User: The target is a bacterial GatB/YqeY domain-containing protein.

Target sequence: MPLKDQIQQDLKTAMFSKNTIALDAIRALKTVIMRYETSGPDRIATDDIIIDLAKKEVKQRKDSIEQFEKGNRPELAEKEEAEIKILEKYIPAQMGEDELKQIISQTLQEIGVKSLQELGKAMSAIMPKVKGKTDGALVNKIVKELLSNS

Starting minibinder: SALKRREVRLKARLARIQERMGELELAVMAAPTPFVRRGLQRILLAVYEGKGEVRRSQLAQVYEEARRRARQ

Predicted structure:
Amino acid sequence: MPLKDQIQQDLKTAMFSKNTIALDAIRALKTVIMRYETSGPDRIATDDIIIDLAKKEVKQRKDSIEQFEKGNRPELAEKEEAEIKILEKYIPAQMGEDELKQIISQTLQEIGVKSLQELGKAMSAIMPKVKGKTDGALVNKIVKELLSNS
Amino acid sequence: SALKRREVRLKARLARIQERMGELELAVMAAPTPFVRRGLQRILLAVYEGKGEVRRSQLAQVYEEARRRARQ
């Protein structure tokens, strides 16, 4: 099922169950999807685009949590956390760190990369294998760790 | 008290806004043609962004225009 259809179905469910946290999160995601589709001719929000938009919405809420905690508004931070859990339904499960290290190590061996001077080559070979399943910053950190220990 | 009466009015206003937003969301889901769907979606986006309120006359205008185009 396309993510657009899933989101529409979840919106309907949240409406009938009166789940205000889910409504707020889903409506925010629909807003950015609809903005994308109206921002130019022939724009269609594919699943990949929707996943990227959902990741941005999660990041914004993580930033807001930090600000609400600094402002002594923990009740608002809790609301943001609850919305994050809703939004994460549309983001593919992240690859575990041990699995990621195995893929990175195998790829480095395949391409013969042994030093940090070749970090760009390493990232170019690794990122297609793990795109959408992990954070690029985590990949970079692990590659640096593996190349530093060899 | 004045504060309590203001709170009651604000809650009623919020409930009305949520009800109308839900009605529009359901109308988009049930839109009979892509033309009606796009028209309703533009209204919905404005509401989501806080740029307007849902008015039933806006919805009627979308359907009336769709009927005019179907007569061509």

All structures and binding outcomes here are computed predictions, not laboratory measurements.

Binder E49, in helix 2, forms a salt bridge with target R35. Can the E49R variant out-bind the starting design?

Advisor: Yes, it is predicted to, and it becomes the reference. R49 puts a positive charge near target R35, which is normally unfavorable. Elsewhere, however, binder E7 and K51 gain salt bridges to target R73 and D24, and binder M29 trades target Q8 for M15. These gains may outweigh the repulsion.

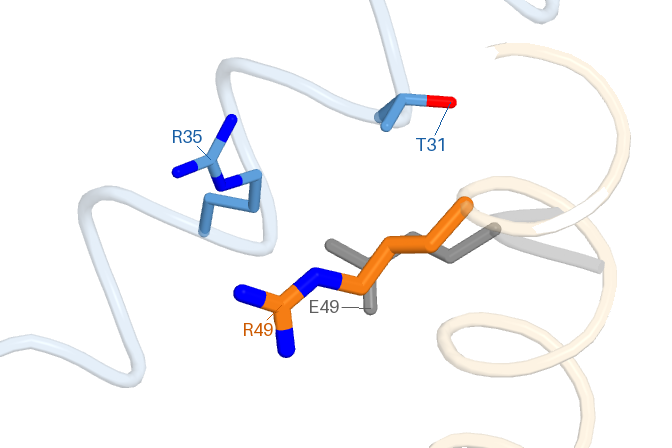
E49R beside target T31 and R35, with the old side chain gray, the new one orange and target residues blue. Each close-up shows one of several predicted models, with close polar atoms joined by dashes; only those that persist from model to model count as bonds in the text.

User: Binder G22 grazes target M15 and R27, binder G52 has no steady partner, and binder L59 rests against target S64 and F68. Does the binder attach better after G22F/G52Q/L59F?

Advisor: Yes, modelled attachment improves, making this the reference. F22 lies against target M15, Q52 brushes target T31, and F59 meets target F68. The rings plausibly bury more nonpolar surface, though this variant cannot separate the three contributions.

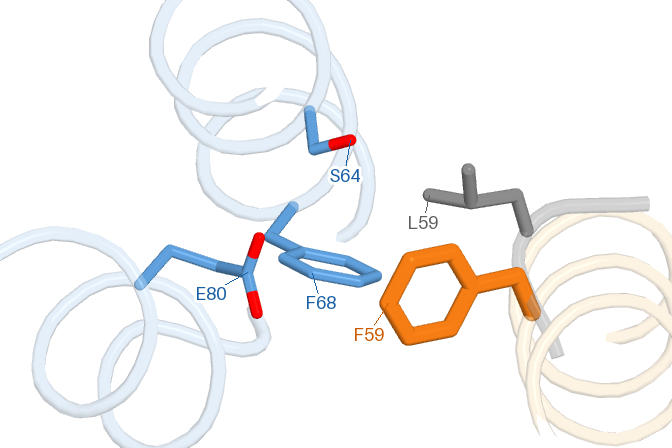
L59F with target S64, F68 and E80.

User: In helix 1, binder E25 touches target L11 and M15 and pairs with target R27. Binder L26 and M29 also touch target M15, with M29 reaching target K12. Is E25D/L26W/M29P likely to make the binder stickier?

Advisor: No, it is predicted to be far less sticky, and the reference stays. The binder can no longer be placed reliably. A shorter acid, a bulky ring and a helix-breaking proline could each disturb this patch.

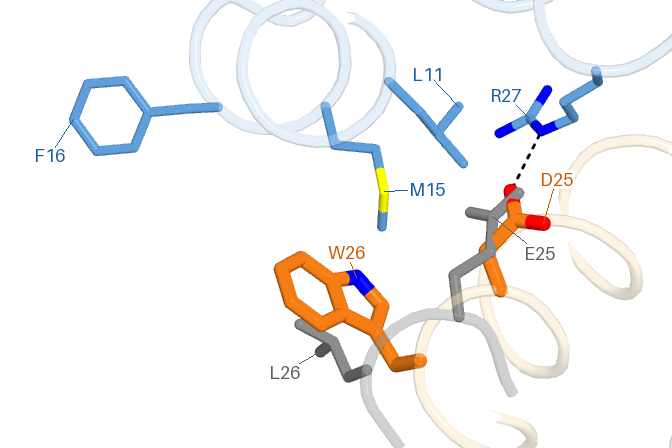
E25D/L26W with target L11, M15, F16 and R27.

User: Binder R49 lies against target R35, binder V62 contacts target F68, R73 and L76, and binder A66 skims target G71. Does R49Y/V62D/A66L make the association less stable?

Advisor: Yes, computed stability falls, so these mutations are dropped. Y49 contacts target T31 and R35, and L66 reaches target F68, G71 and R73, but D62 keeps only target L76. Putting a charge beside nonpolar side chains may cost more than the added packing returns.

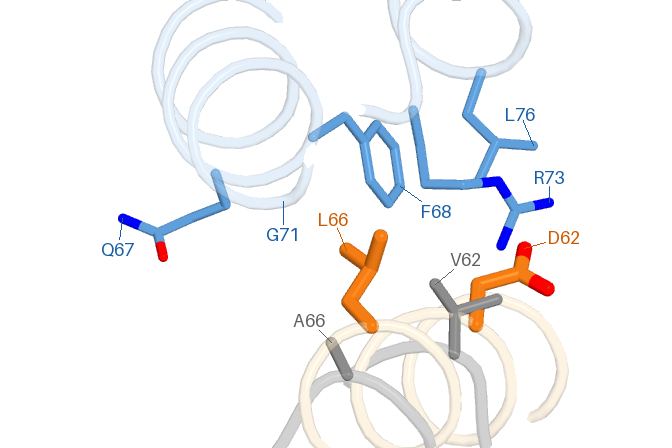
V62D/A66L with target Q67, F68, G71, R73 and L76.

User: Binder M21 leans on target R27. Can the M21Q variant out-bind the reference?

Advisor: No, it falls far short in the prediction and is set aside. Q21 still leans on target R27, binder E65 gains a salt bridge to target R73, and binder R49 loses its packing against target R35. These contacts do not explain so large a drop.

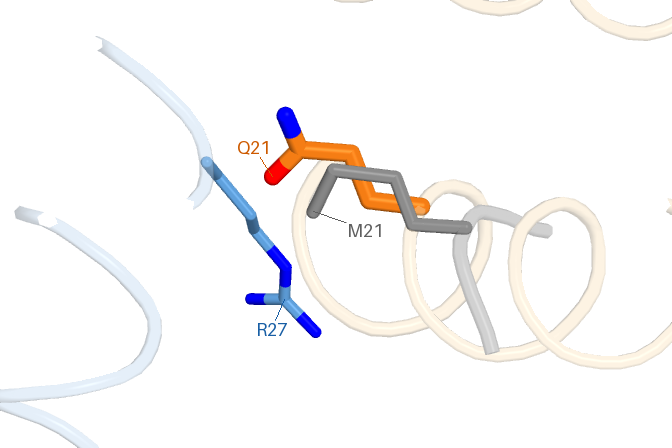
M21Q with target R27.

User: Binder Y48 spans target R27, K30, T31 and M34, while binder Y63 just reaches target Q67. Does the binder attach better after Y48M/Y63N?

Advisor: No, it is expected to attach less well, and the reference holds. M48 keeps only target T31, and N63 has no lasting contact. Losing the broad ring at 48 is a plausible cause, despite a new hydrogen bond from binder R69 to the backbone of target G71, but neither mutation is tested alone.

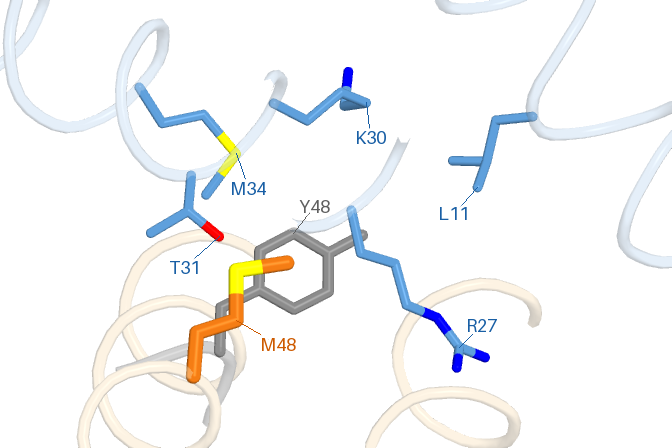
Y48M with target L11, R27, K30, T31 and M34.

User: Binder L26 sits against target M15, binder L44 has no steady partner, and binder A66 grazes target G71. Is L26Q/L44F/A66G likely to make the binder stickier?

Advisor: No, predicted binding is far weaker, so the variant is discarded. With no dependable complex, the reasons are guesses: Q26 offers target M15 a more polar neighbor, F44 adds bulk, and G66 may loosen helix 2.

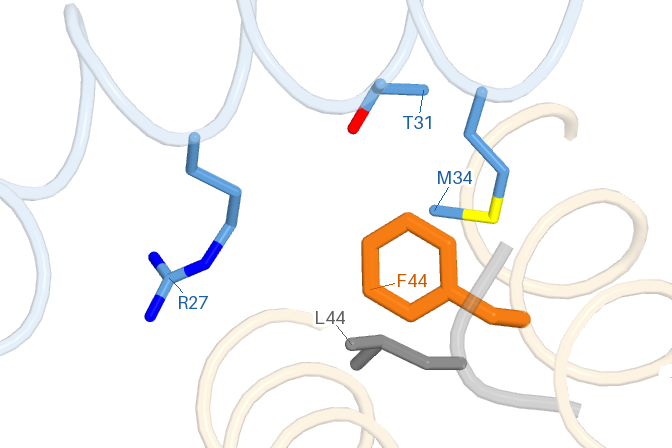
L44F with target R27, T31 and M34.

User: Binder Q58 makes no consistent contact with the target. Does Q58R make the association less stable?

Advisor: No, modelled stability is about the same, and the reference is unchanged. R58 comes near the like-charged target R73 and apparently finds nothing favorable to engage.

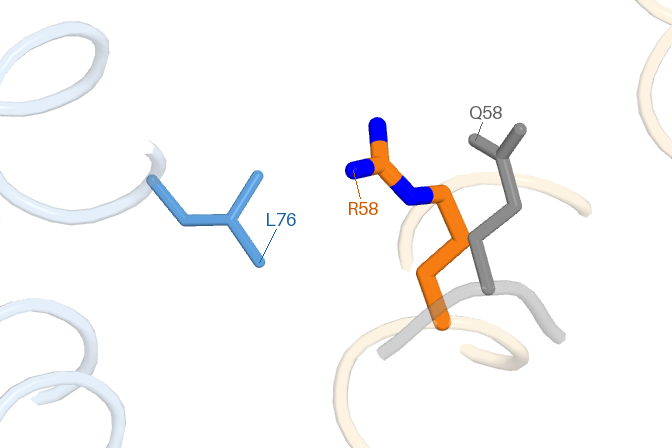
Q58R with target L76.

User: Binder L45 nestles against target T31 and M34, and binder E65 lightly touches target R73. Can the L45R/E65K variant out-bind the reference?

Advisor: No, it is predicted to fall far short and is not kept. No clear binding arrangement emerges. Both mutations add positive charge, which target R35 and R73 might repel, and L45R also removes a nonpolar partner of target M34.

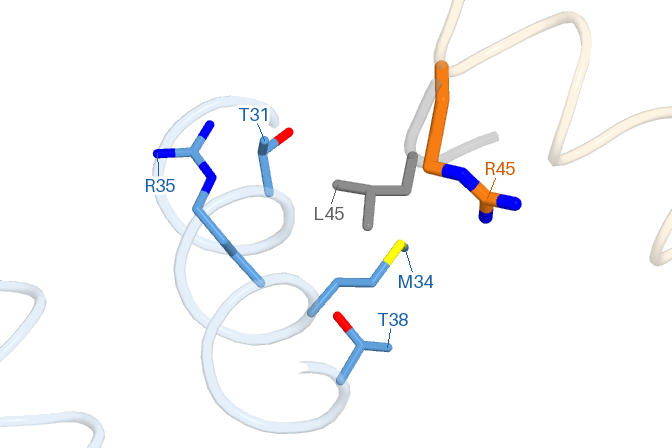
L45R with target T31, M34, R35 and T38.

User: Binder F22 covers target M15, binder K51 forms a salt bridge with target D24, and binder Q52 brushes target T31. Does the binder attach better after F22G/K51T/Q52G?

Advisor: No, computed attachment is far poorer, and the reference stands. The binder's position becomes uncertain. Restoring the glycines removes side chains and may soften both helices, while threonine cannot supply the salt bridge. Any of these could contribute.

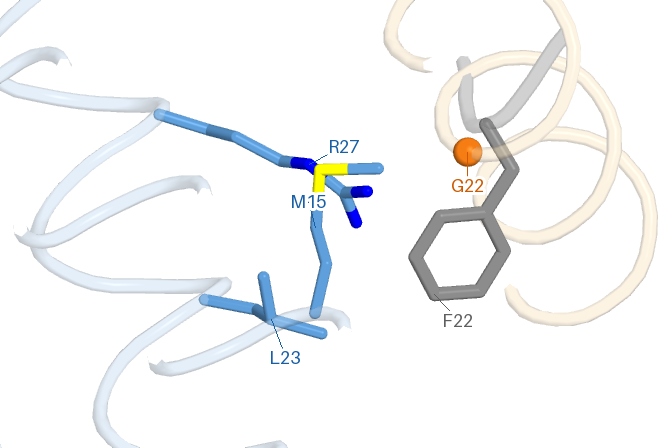
F22G with target M15, L23 and R27.

User: Neither L44 nor Q58 of the binder touches the target steadily. Is L44D/Q58R likely to make it stickier?

Advisor: Yes, it is predicted to be stickier and becomes the reference. The binder shifts, with D44 just reaching target K30 and T31, and R58 lying against target F68 and L76. Binder Y48 leaves target R27 for A28 and V32 and hydrogen-bonds to target E57, while some packing against target L11 and M34 is lost. Since Q58R alone ties, L44D appears necessary for this gain, perhaps by drawing helix 2 toward the positive target K30, although the pair may act together.

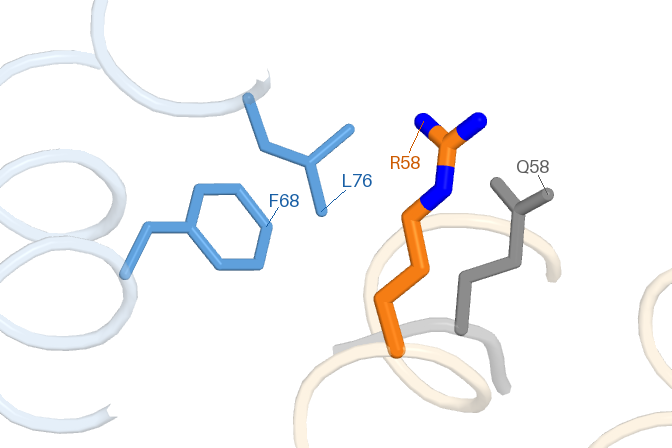
Q58R with target F68 and L76, the old binder laid onto the new pose.

User: Binder A46 has no regular partner, and binder K51 still pairs with target D24. Does A46Q/K51T make the association less stable?

Advisor: Yes, far less stable in the prediction, so neither mutation is kept. There is no trustworthy placement to inspect. Both variants containing K51T fare very badly, which suggests that the salt bridge matters, though neither isolates it.

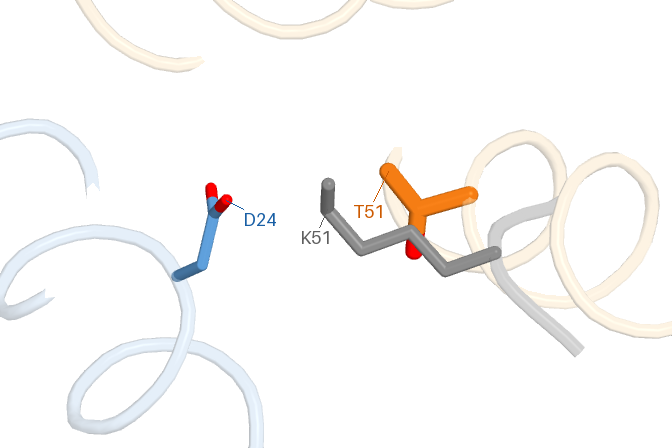
K51T with target D24.

User: Binder M21 rests on target R27, and binder V62 now sits against target G71. Can the M21Q/V62I variant out-bind the reference?

Advisor: Yes, by a large predicted margin, and it becomes the reference. Q21 keeps the packing and adds a hydrogen bond to target R27, while the larger I62 contacts target F68 as well as G71. Binder Q18 gains a hydrogen bond to target D24, and binder M29 reaches target F16. M21Q alone fares far worse in the earlier background, so glutamine is not simply better here. The shifted pose may enable its hydrogen bond, or V62I may supply the gain.

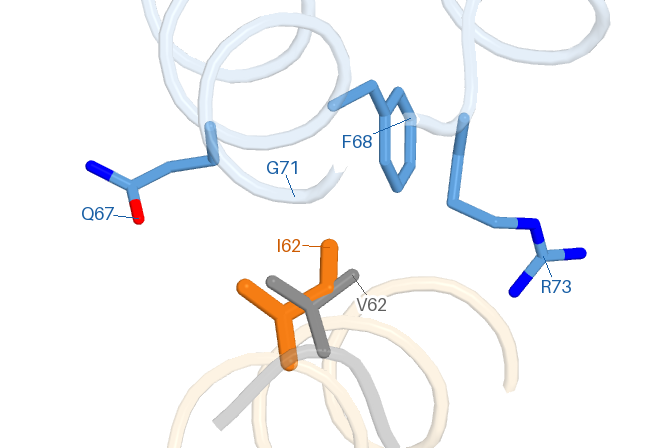
V62I with target Q67, F68, G71 and R73.

User: Binder F22 lies on target M15, and binder L45 now only skims target T31 and M34. Does the binder attach better after F22L/L45F?

Advisor: No, it is modelled as attaching far less well, and the reference remains. L22 retains target M15, F45 presses on target T31 and R35, and binder I62 adds target R73. However, binder D44 loses the salt bridge it makes to target K30 in the reference. The ring at 45 may nudge helix 2 aside, or the smaller L22 may cover its partner less well.

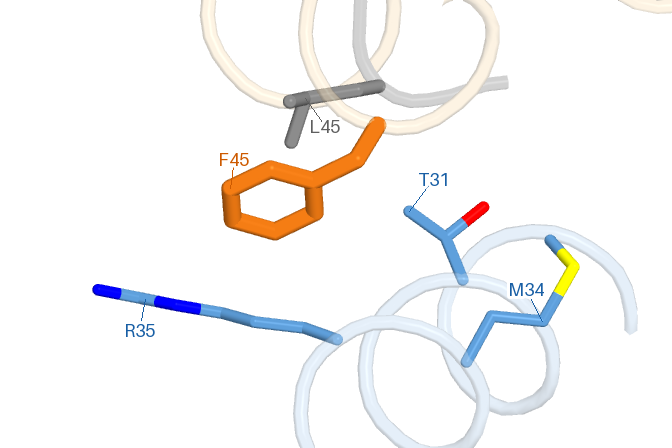
L45F with target T31, M34 and R35.

User: Binder L40 makes only glancing contact with target K30. Is L40N likely to make the binder stickier?

Advisor: No, it is expected to be far less sticky, so L40 stays. The binder finds no convincing position, which so slight a contact does not explain. Asparagine is polar and a poorer helix former than leucine, so the binder's own fold may suffer.

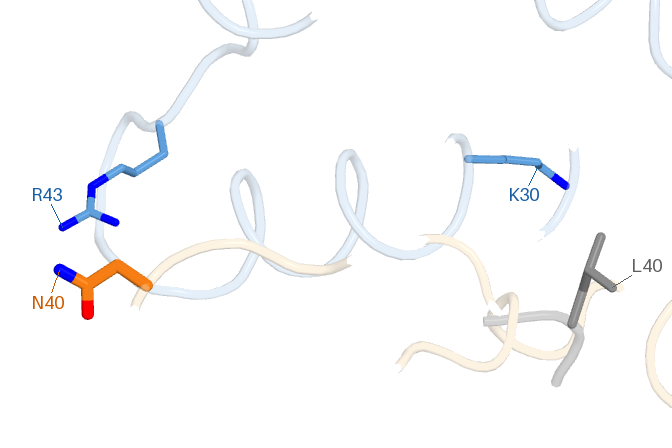
L40N with target K30 and R43, the variant laid onto the earlier design's pose.

User: Binder F59 contacts target S64, Q67 and F68. Does F59L make the association less stable?

Advisor: Yes, predicted stability drops sharply, and F59 is retained. No well-defined complex remains. Leucine is tolerated here in the starting design, but this single reversion suggests that the present interface depends on the broader aromatic ring beside target F68.

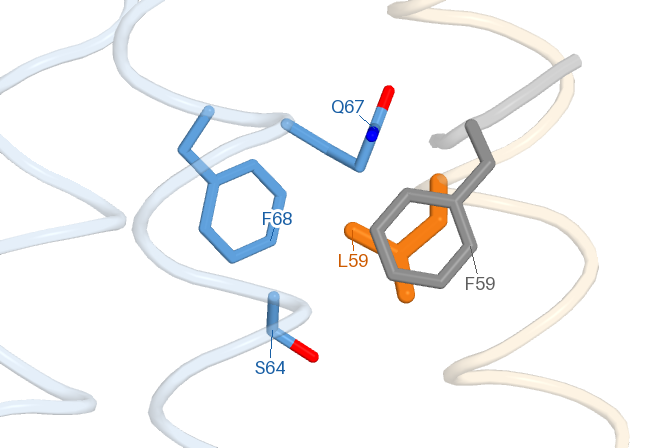
F59L with target S64, Q67 and F68.

User: Which design comes out best overall?

Advisor: The current reference, which carries M21Q/G22F/L44D/E49R/G52Q/Q58R/L59F/V62I. It is predicted to bind far better than the starting design, with a confidently modelled interface.

Final sequence: SALKRREVRLKARLARIQERQFELELAVMAAPTPFVRRGLQRIDLAVYRGKQEVRRSRFAQIYEEARRRARQ

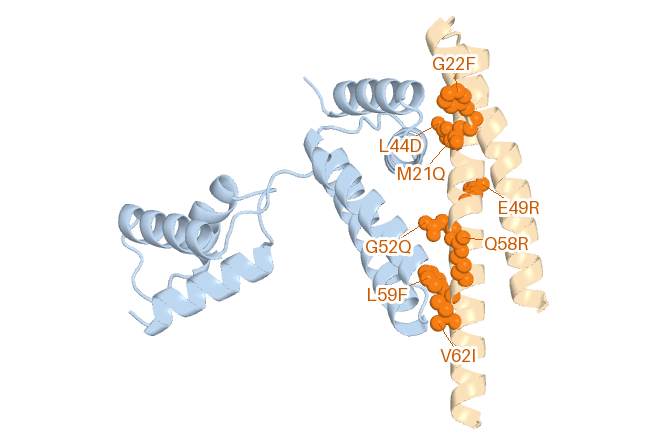
The whole final complex, with the target pale blue, the binder pale orange and side chains that differ from the start as orange spheres.

User: What does this target want from a binder?

Advisor: The predictions favor two nonpolar patches with matched polar groups between them. On helix 1, binder F22, L26 and M29 gather around target M15. On helix 2, binder F59, I62 and the long side chain of R58 surround target F68, with the clearest evidence for the aromatic ring at 59.

Between these patches, binder Y48 offers a ring to target A28, T31 and V32 and a hydrogen bond to target E57. Binder amides Q18 and Q21 hydrogen-bond to target D24 and R27, though Q21 succeeds only alongside other changes. Binder acids E25 and D44 pair with target R27 and K30, binder K51 with target D24, and binder R55 with target E80 and E83.

The predictions disfavor leucine at binder position 59 in this pose and asparagine at 40, despite its marginal contact. Combined mutations suggest, less certainly, avoiding proline or glycine within the helices, smaller residues at 22 or 48, arginine or phenylalanine at 45, an acid at 62, and loss of the positive charge at 51.